Researcher: What surface does the binder cover on this CoA-binding protein from Bdellovibrio bacteriovorus? We start from a 63-residue minibinder.

Target: MKEKVAILGASKNPERYSYLALKMLQEYGHTVFPVNPGLNEIEGVPVTASLSDLQGIDTVTLYMNPKNLEPHVDKIIKLKPRRVIFNPGTESREIETALQNAGIETLEACTLVMLRTNQFEK

Starting binder: DLEDFSEEEILRFKEEHPEIFEAVMELRKLMLERAKKNGSGDVDEVIEYFRSMLRYTMRRARR

Here is the predicted structure of the unmutated complex.
Amino acid sequence: MKEKVAILGASKNPERYSYLALKMLQEYGHTVFPVNPGLNEIEGVPVTASLSDLQGIDTVTLYMNPKNLEPHVDKIIKLKPRRVIFNPGTESREIETALQNAGIETLEACTLVMLRTNQFEK
Amino acid sequence: DLEDFSEEEILRFKEEHPEIFEAVMELRKLMLERAKKNGSGDVDEVIEYFRSMLRYTMRRARR
Repeated sequence: MKEKVAILGASKNPERYSYLALKMLQEYGHTVFPVNPGLNEIEGVPVTASLSDLQGIDTVTLYMNPKNLEPHVDKIIKLKPRRVIFNPGTESREIETALQNAGIETLEACTLVMLRTNQFEK
Repeated sequence: DLEDFSEEEILRFKEEHPEIFEAVMELRKLMLERAKKNGSGDVDEVIEYFRSMLRYTMRRARR
């Protein structure tokens, strides 16, 4: 099933894994919502400043370190995605526990690998 | 707490899940090529990201 995916920590920089994630998620047919308060668009895709401006998101995939992630945790909980993916470098036991306590599934995984191995939609 | 897998664990994963292992290796190759092409990329940073990516992938495959 194709998903609505928010990318927290989206980037215009092609060297960033979040940029690759945007391109690959679209390639696999998902609808992507990049989030970055400093950008208006990435490759023609509109960018929103905050998770608070979104609704109906199936997956939030994280591309920022835990220190920068902390102010967004309450917004993730209010958004109530089905799951949150902690890509390498974004992990925090405390944040994962907070999301789990709010009924949100958490995964420590690489979004790019999940897509390439047909594990993302499962 | 990040765990590194031994060479034996990696070889076992390759034997048990060859298609997943190949997908991970293809992504590693792509990431390294992009880092080298941009000239500002750090190959060591890609290698460290790859280790975390492999660890998460192997953990998920064991379920």

Modeller: It is a patch of helices, strands and loops, with both hydrophobic and charged side chains. All structures and binding outcomes here are computed predictions, not measurements. Each trial mutates the best design so far, called the template.

Researcher: Take Y49M, M53F and Y56H, in the binder's third helix. Would one anticipate weaker binding than the start?

Modeller: Yes, weaker binding is anticipated. Neither design settles into a credible pose, so contacts cannot explain the difference. The start remains the template.

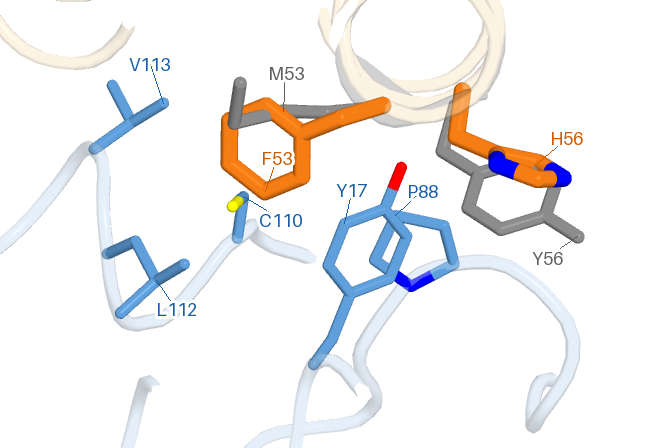
Y56H and M53F near target Y17, P88 and V113, with the old binder laid onto the new pose, old side chains gray, new ones orange and target residues blue. The close-ups each come from a single predicted structure, whose polar contacts are dashed; the discussion ignores those that don't recur across predictions.

Researcher: Suppose we swap in M31F, in the second helix, and Y56M. Is that an upgrade?

Modeller: Yes, a large predicted upgrade, and the new template. A well-defined pose appears. F31 nestles against target Y17, L20 and L112, while M56 lies along target N87, P88, E91, E108 and A109. A ring probably suits the first, hydrophobic patch and a flexible chain the second, though neither mutation can be credited separately.

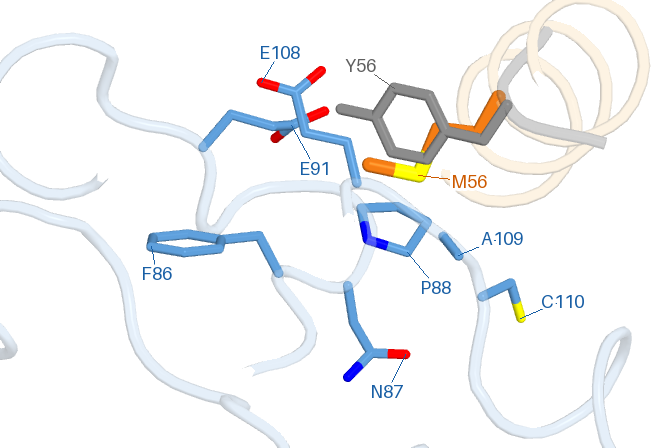
Y56M beside target N87, P88, E91, E108 and A109.

Researcher: Would a variant with A23Y and F31Y in the second helix, and R59K in the third, outcompete the template?

Modeller: No, it is predicted to lose. Y23 reaches target L112, V113 and R116, where alanine only grazed the surface, but binder V24 and L27 lose their hold on V113. Y31 gives up target L112, and K59 drops arginine's salt bridge to target E108. Gains elsewhere, including a hydrogen bond from binder S52 to target E91, apparently don't compensate.

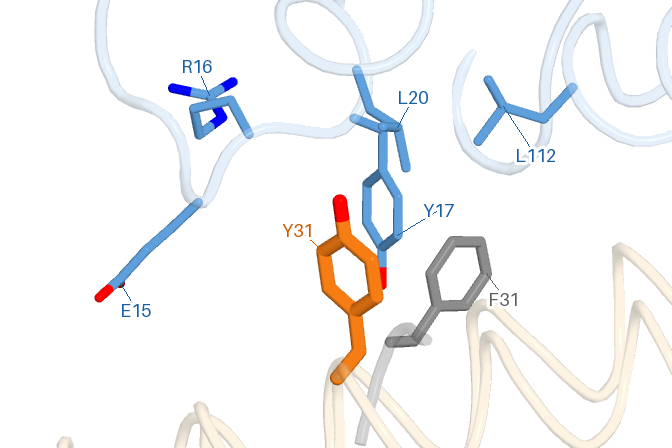
F31Y among target Y17, L20 and L112.

Researcher: Would one expect E26Q and F31A, in the second helix, plus M56Y to weaken binding?

Modeller: Yes, much weaker binding is expected, with no reliable pose. Binder E26 only brushed target R116, so the likelier causes are removing the ring at 31 and returning a bulky tyrosine to 56.

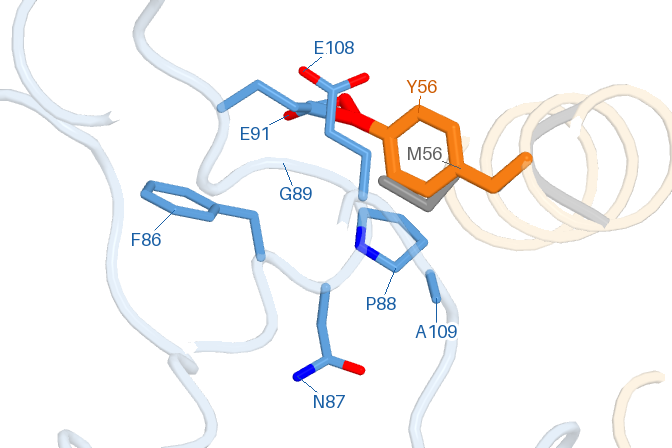
M56Y near target N87, P88, E91 and E108.

Researcher: Say we introduce I20L, L27I and R34M, all in the second helix. An upgrade?

Modeller: No, a predicted downgrade. Position 20 still meets target T117, and position 27 still meets target L112, V113 and R116. M34 trades arginine's hydrogen bond to the target P14 backbone for packing against target P14, Y19 and L20. That lost bond or the altered branching at 20 and 27 could matter, but the contacts don't settle it.

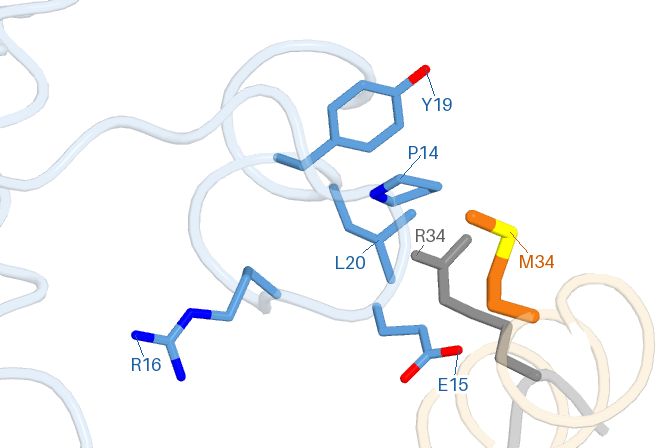
R34M beside target P14, Y19 and L20.

Researcher: Would R34A, with M56L and R60I in the third helix, outcompete the template?

Modeller: No, it is predicted to lose badly, and the pose becomes uncertain. Alanine cannot match R34's reach to target P14 and L20. Isoleucine cannot make R60's hydrogen bond to target Q119, and leucine may be too stubby for M56's site. Any of these could contribute.

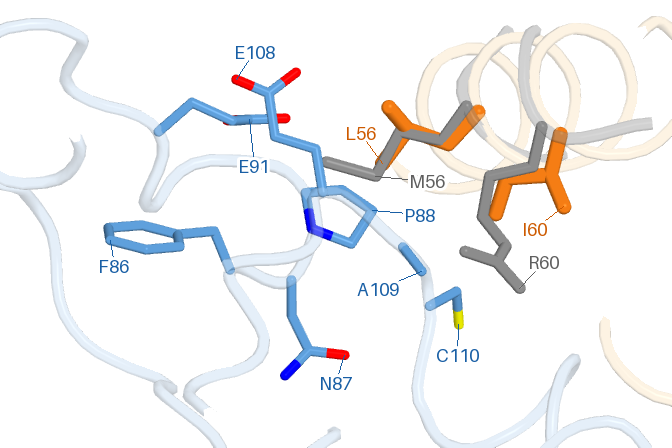
M56L and R60I, with target P88, E91, E108 and A109.

Researcher: Should we anticipate poorer binding from L27M, R34Q and R60L?

Modeller: Yes, far poorer binding is anticipated, although a pose survives. Q34 keeps the hydrogen bond to target P14. M27 holds target L112 and V113 but loses R116. Where R60 rested on target A109 and bonded to Q119, leucine only skims the surface. That makes 27 and 60 the likelier culprits.

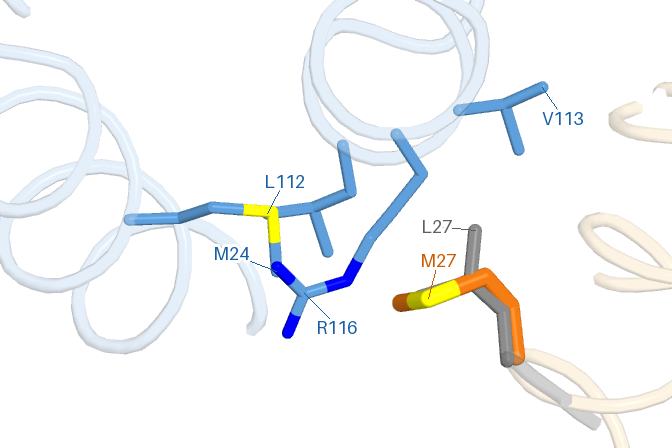
L27M beside target L112, V113 and R116.

Researcher: Suppose we put in R34M, with D44A and S52T in the third helix. Is that an upgrade?

Modeller: Yes, a predicted upgrade, and it becomes the template. M34 lies against target E15 and L20, so the bond to P14 appears dispensable. T52 meets target P88 as serine did, with an extra methyl group. Position 44 has no lasting target contact either way, though alanine may favor the helix. R34M also appeared in a losing variant, so its own share is unclear.

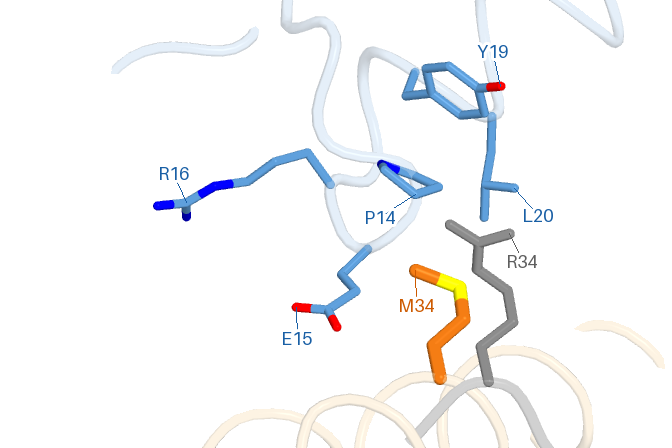
R34M near target P14, E15 and L20.

Researcher: Would N38R, in the second helix, with M56F and R60L outcompete this template?

Modeller: No, it would be expected to lose. R38 still hydrogen-bonds to target E15, now through that residue's backbone. F56 covers target P88, E91, E108 and A109 but misses N87, so a ring can fit here. L60 again forfeits the bond to target Q119, a plausible cost.

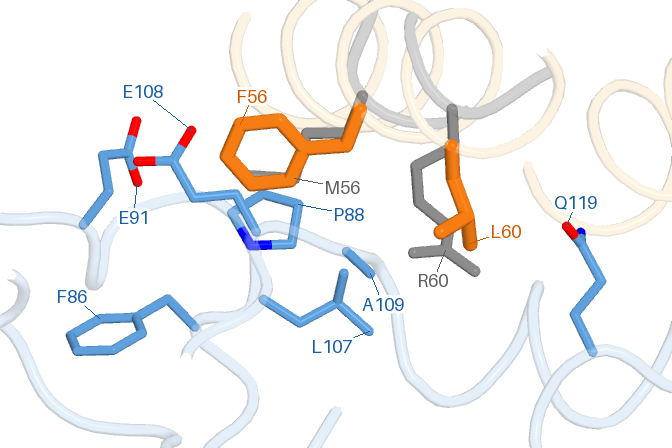
M56F and R60L, with target P88, E108, A109 and Q119.

Researcher: Would one anticipate weaker binding with I20L and N38K?

Modeller: Yes, weaker binding is anticipated. The binder's new L20 touches target T117, just as isoleucine did. K38 stays against target E15 but lacks asparagine's hydrogen bond. I20L has now appeared in two losing variants, hinting that isoleucine's shape matters, though the contacts show no difference.

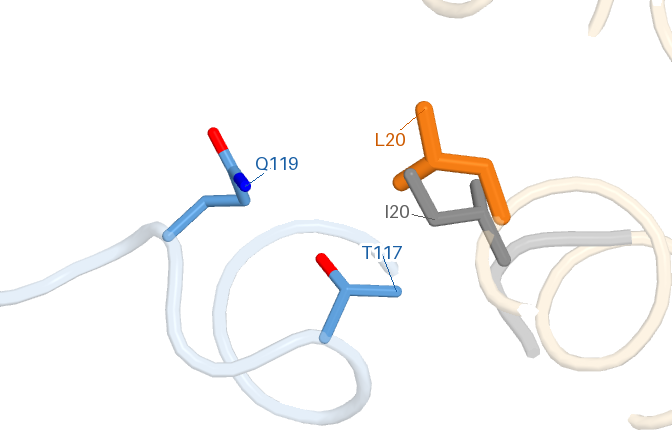
I20L near target T117 and Q119.

Researcher: Imagine swapping in E26M, F31Y and, in the third helix, M53E. An upgrade?

Modeller: No, a steep predicted downgrade, with no dependable pose. Binder E26 had no steady partner, but M53 sat against target C110 and V113, where burying a carboxylate is probably costly. Y31 adds a hydroxyl at a hydrophobic patch, although an earlier variant carrying it kept its pose.

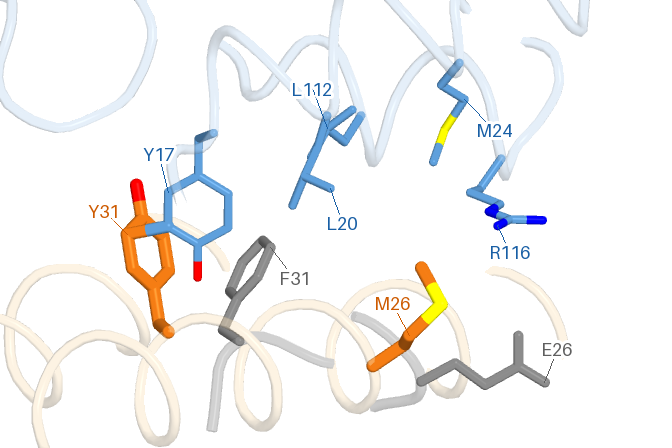
F31Y and E26M, with target Y17, L20, L112 and R116.

Researcher: Would L30V in the second helix, with V46A and R60Y in the third, outcompete the template?

Modeller: No, the prediction is that it loses. Positions 30 and 46 only graze target L20 and Y17 respectively, before and after. Y60 leans on target L107 and Q119, giving up arginine's hydrogen bond and its contact with A109. Binder M34 gains target R16 and Y17, but F31 slips off target L20. The losses at 60 and 31 may outweigh the gains.

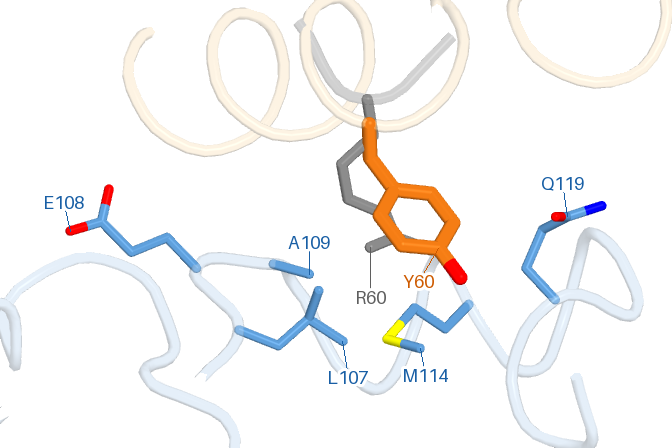
R60Y among target L107, A109 and Q119.

Researcher: Would one expect weaker binding from N38K, F50Y in the third helix, and R63Q at the tail?

Modeller: No, better binding is expected, and this becomes the template. K38 again lies against target E15 without the hydrogen bond, though its charge may complement the glutamate. Positions 50 and 63 have no persistent target contact before or after, so the contacts leave the gain unexplained. N38K evidently can belong to a better design, which adds to the suspicion around I20L.

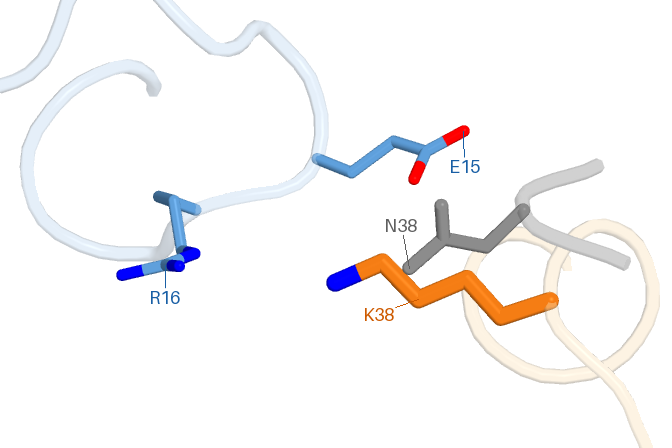
N38K beside target E15 and R16.

Researcher: Suppose we substitute M34V, along with Y49R and M56R in the third helix. Is that an upgrade?

Modeller: No, a major predicted downgrade, and no convincing pose remains. Valine shortens the chain that reached target E15 and L20. Y49 lay against target Y17 and P88, ring-to-ring packing that arginine may not reproduce. R56 brings bulk and charge to methionine's site.

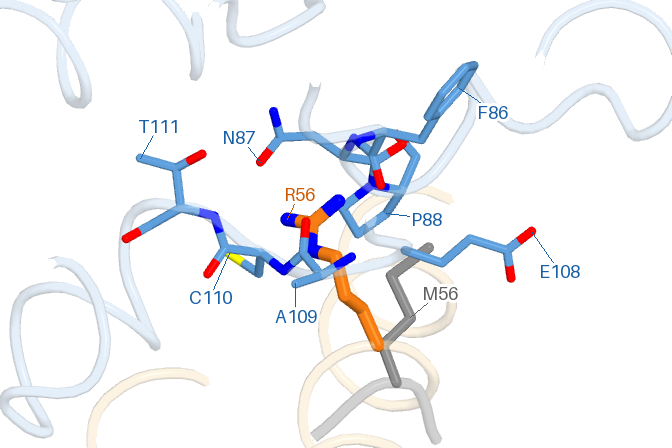
M56R near target P88, E108 and A109, with the variant laid onto the earlier design's pose.

Researcher: Would I20T, M34K and M56R outcompete the template?

Modeller: No, that variant is predicted to lose heavily, without a settled pose. All three mutations make hydrophobic contact residues more polar: position 20 by target T117, 34 by target L20, and 56 by target P88. Target E91 and E108 might seem to invite arginine at 56, but both variants carrying it fare poorly, suggesting that fit matters more than charge there.

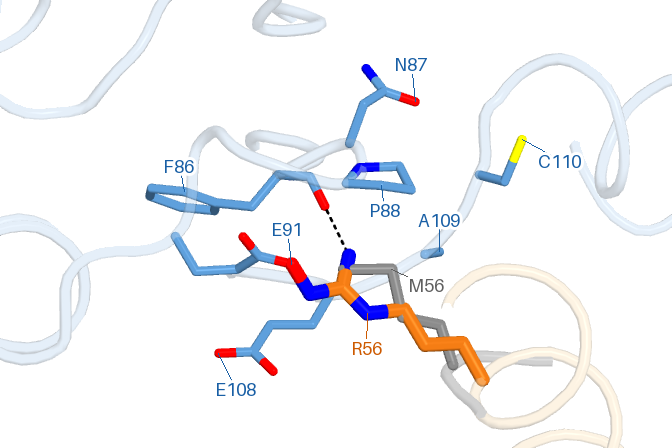
M56R near target P88, E91 and E108.

Researcher: Would one anticipate weaker binding with F31Y, Y49H and M56L?

Modeller: Yes, far weaker binding is anticipated, and the pose is undefined. The changes look conservative, but Y31 adds polarity near target L112, H49 offers target Y17 and P88 a smaller ring, and L56 branches where methionine extends. Their separate costs are unknown.

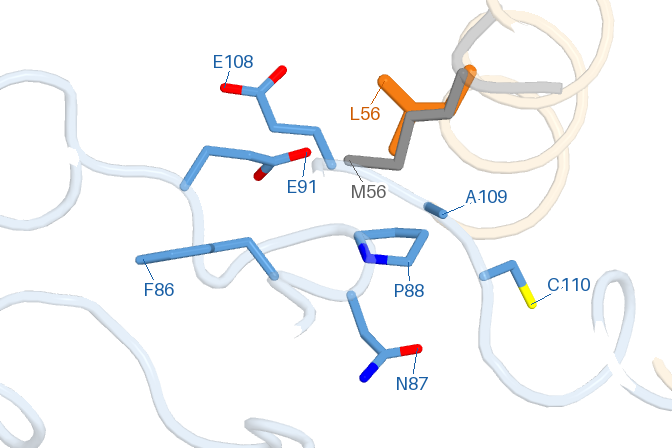
M56L near target P88, E91, E108 and A109.

Researcher: Which design comes out best overall?

Modeller: The one carrying M31F, R34M, N38K, D44A, F50Y, S52T, Y56M and R63Q. It has a confidently modelled interface and is predicted to bind far better than the start.

Final binder: DLEDFSEEEILRFKEEHPEIFEAVMELRKLFLEMAKKKGSGDVAEVIEYYRTMLRMTMRRARQ

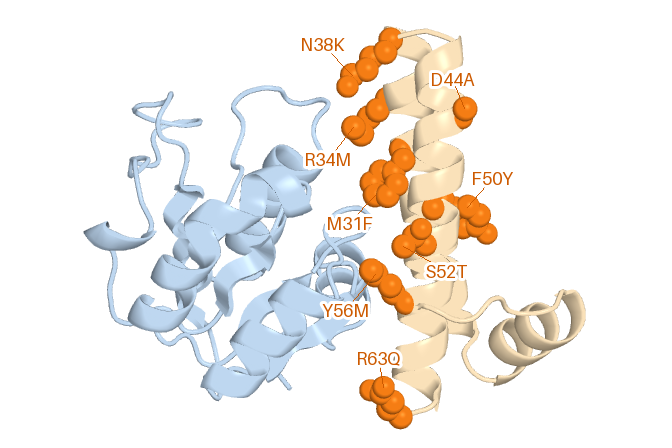
The whole final complex, with the target pale blue, the binder pale orange and side chains that differ from the start as orange spheres.

Researcher: What does this target want from a binder?

Modeller: The predictions favor two helices presenting a largely hydrophobic face. Above all, they favor phenylalanine at 31, against target Y17, L20 and L112, together with slender, flexible methionine at 56, across target P88, E91, E108 and A109.

Binder V24, L27, M53 and T57 gather around target V113, while Y49 and T52 cover target P88. At the ends of the second helix's contact strip, I20 meets target T117, and the long chains of M34 and K38 meet target E15. Arginines supply the polar links, R59 as a salt bridge to target E108 and R60 as a hydrogen bond to target Q119.

The predictions argue against shrinking or hydroxylating the ring at 31, replacing M56 or either of those arginines, putting charge at 49 or 53, and exchanging isoleucine and leucine at 20 or 27. Since mutations always come in groups, each preference is an inference.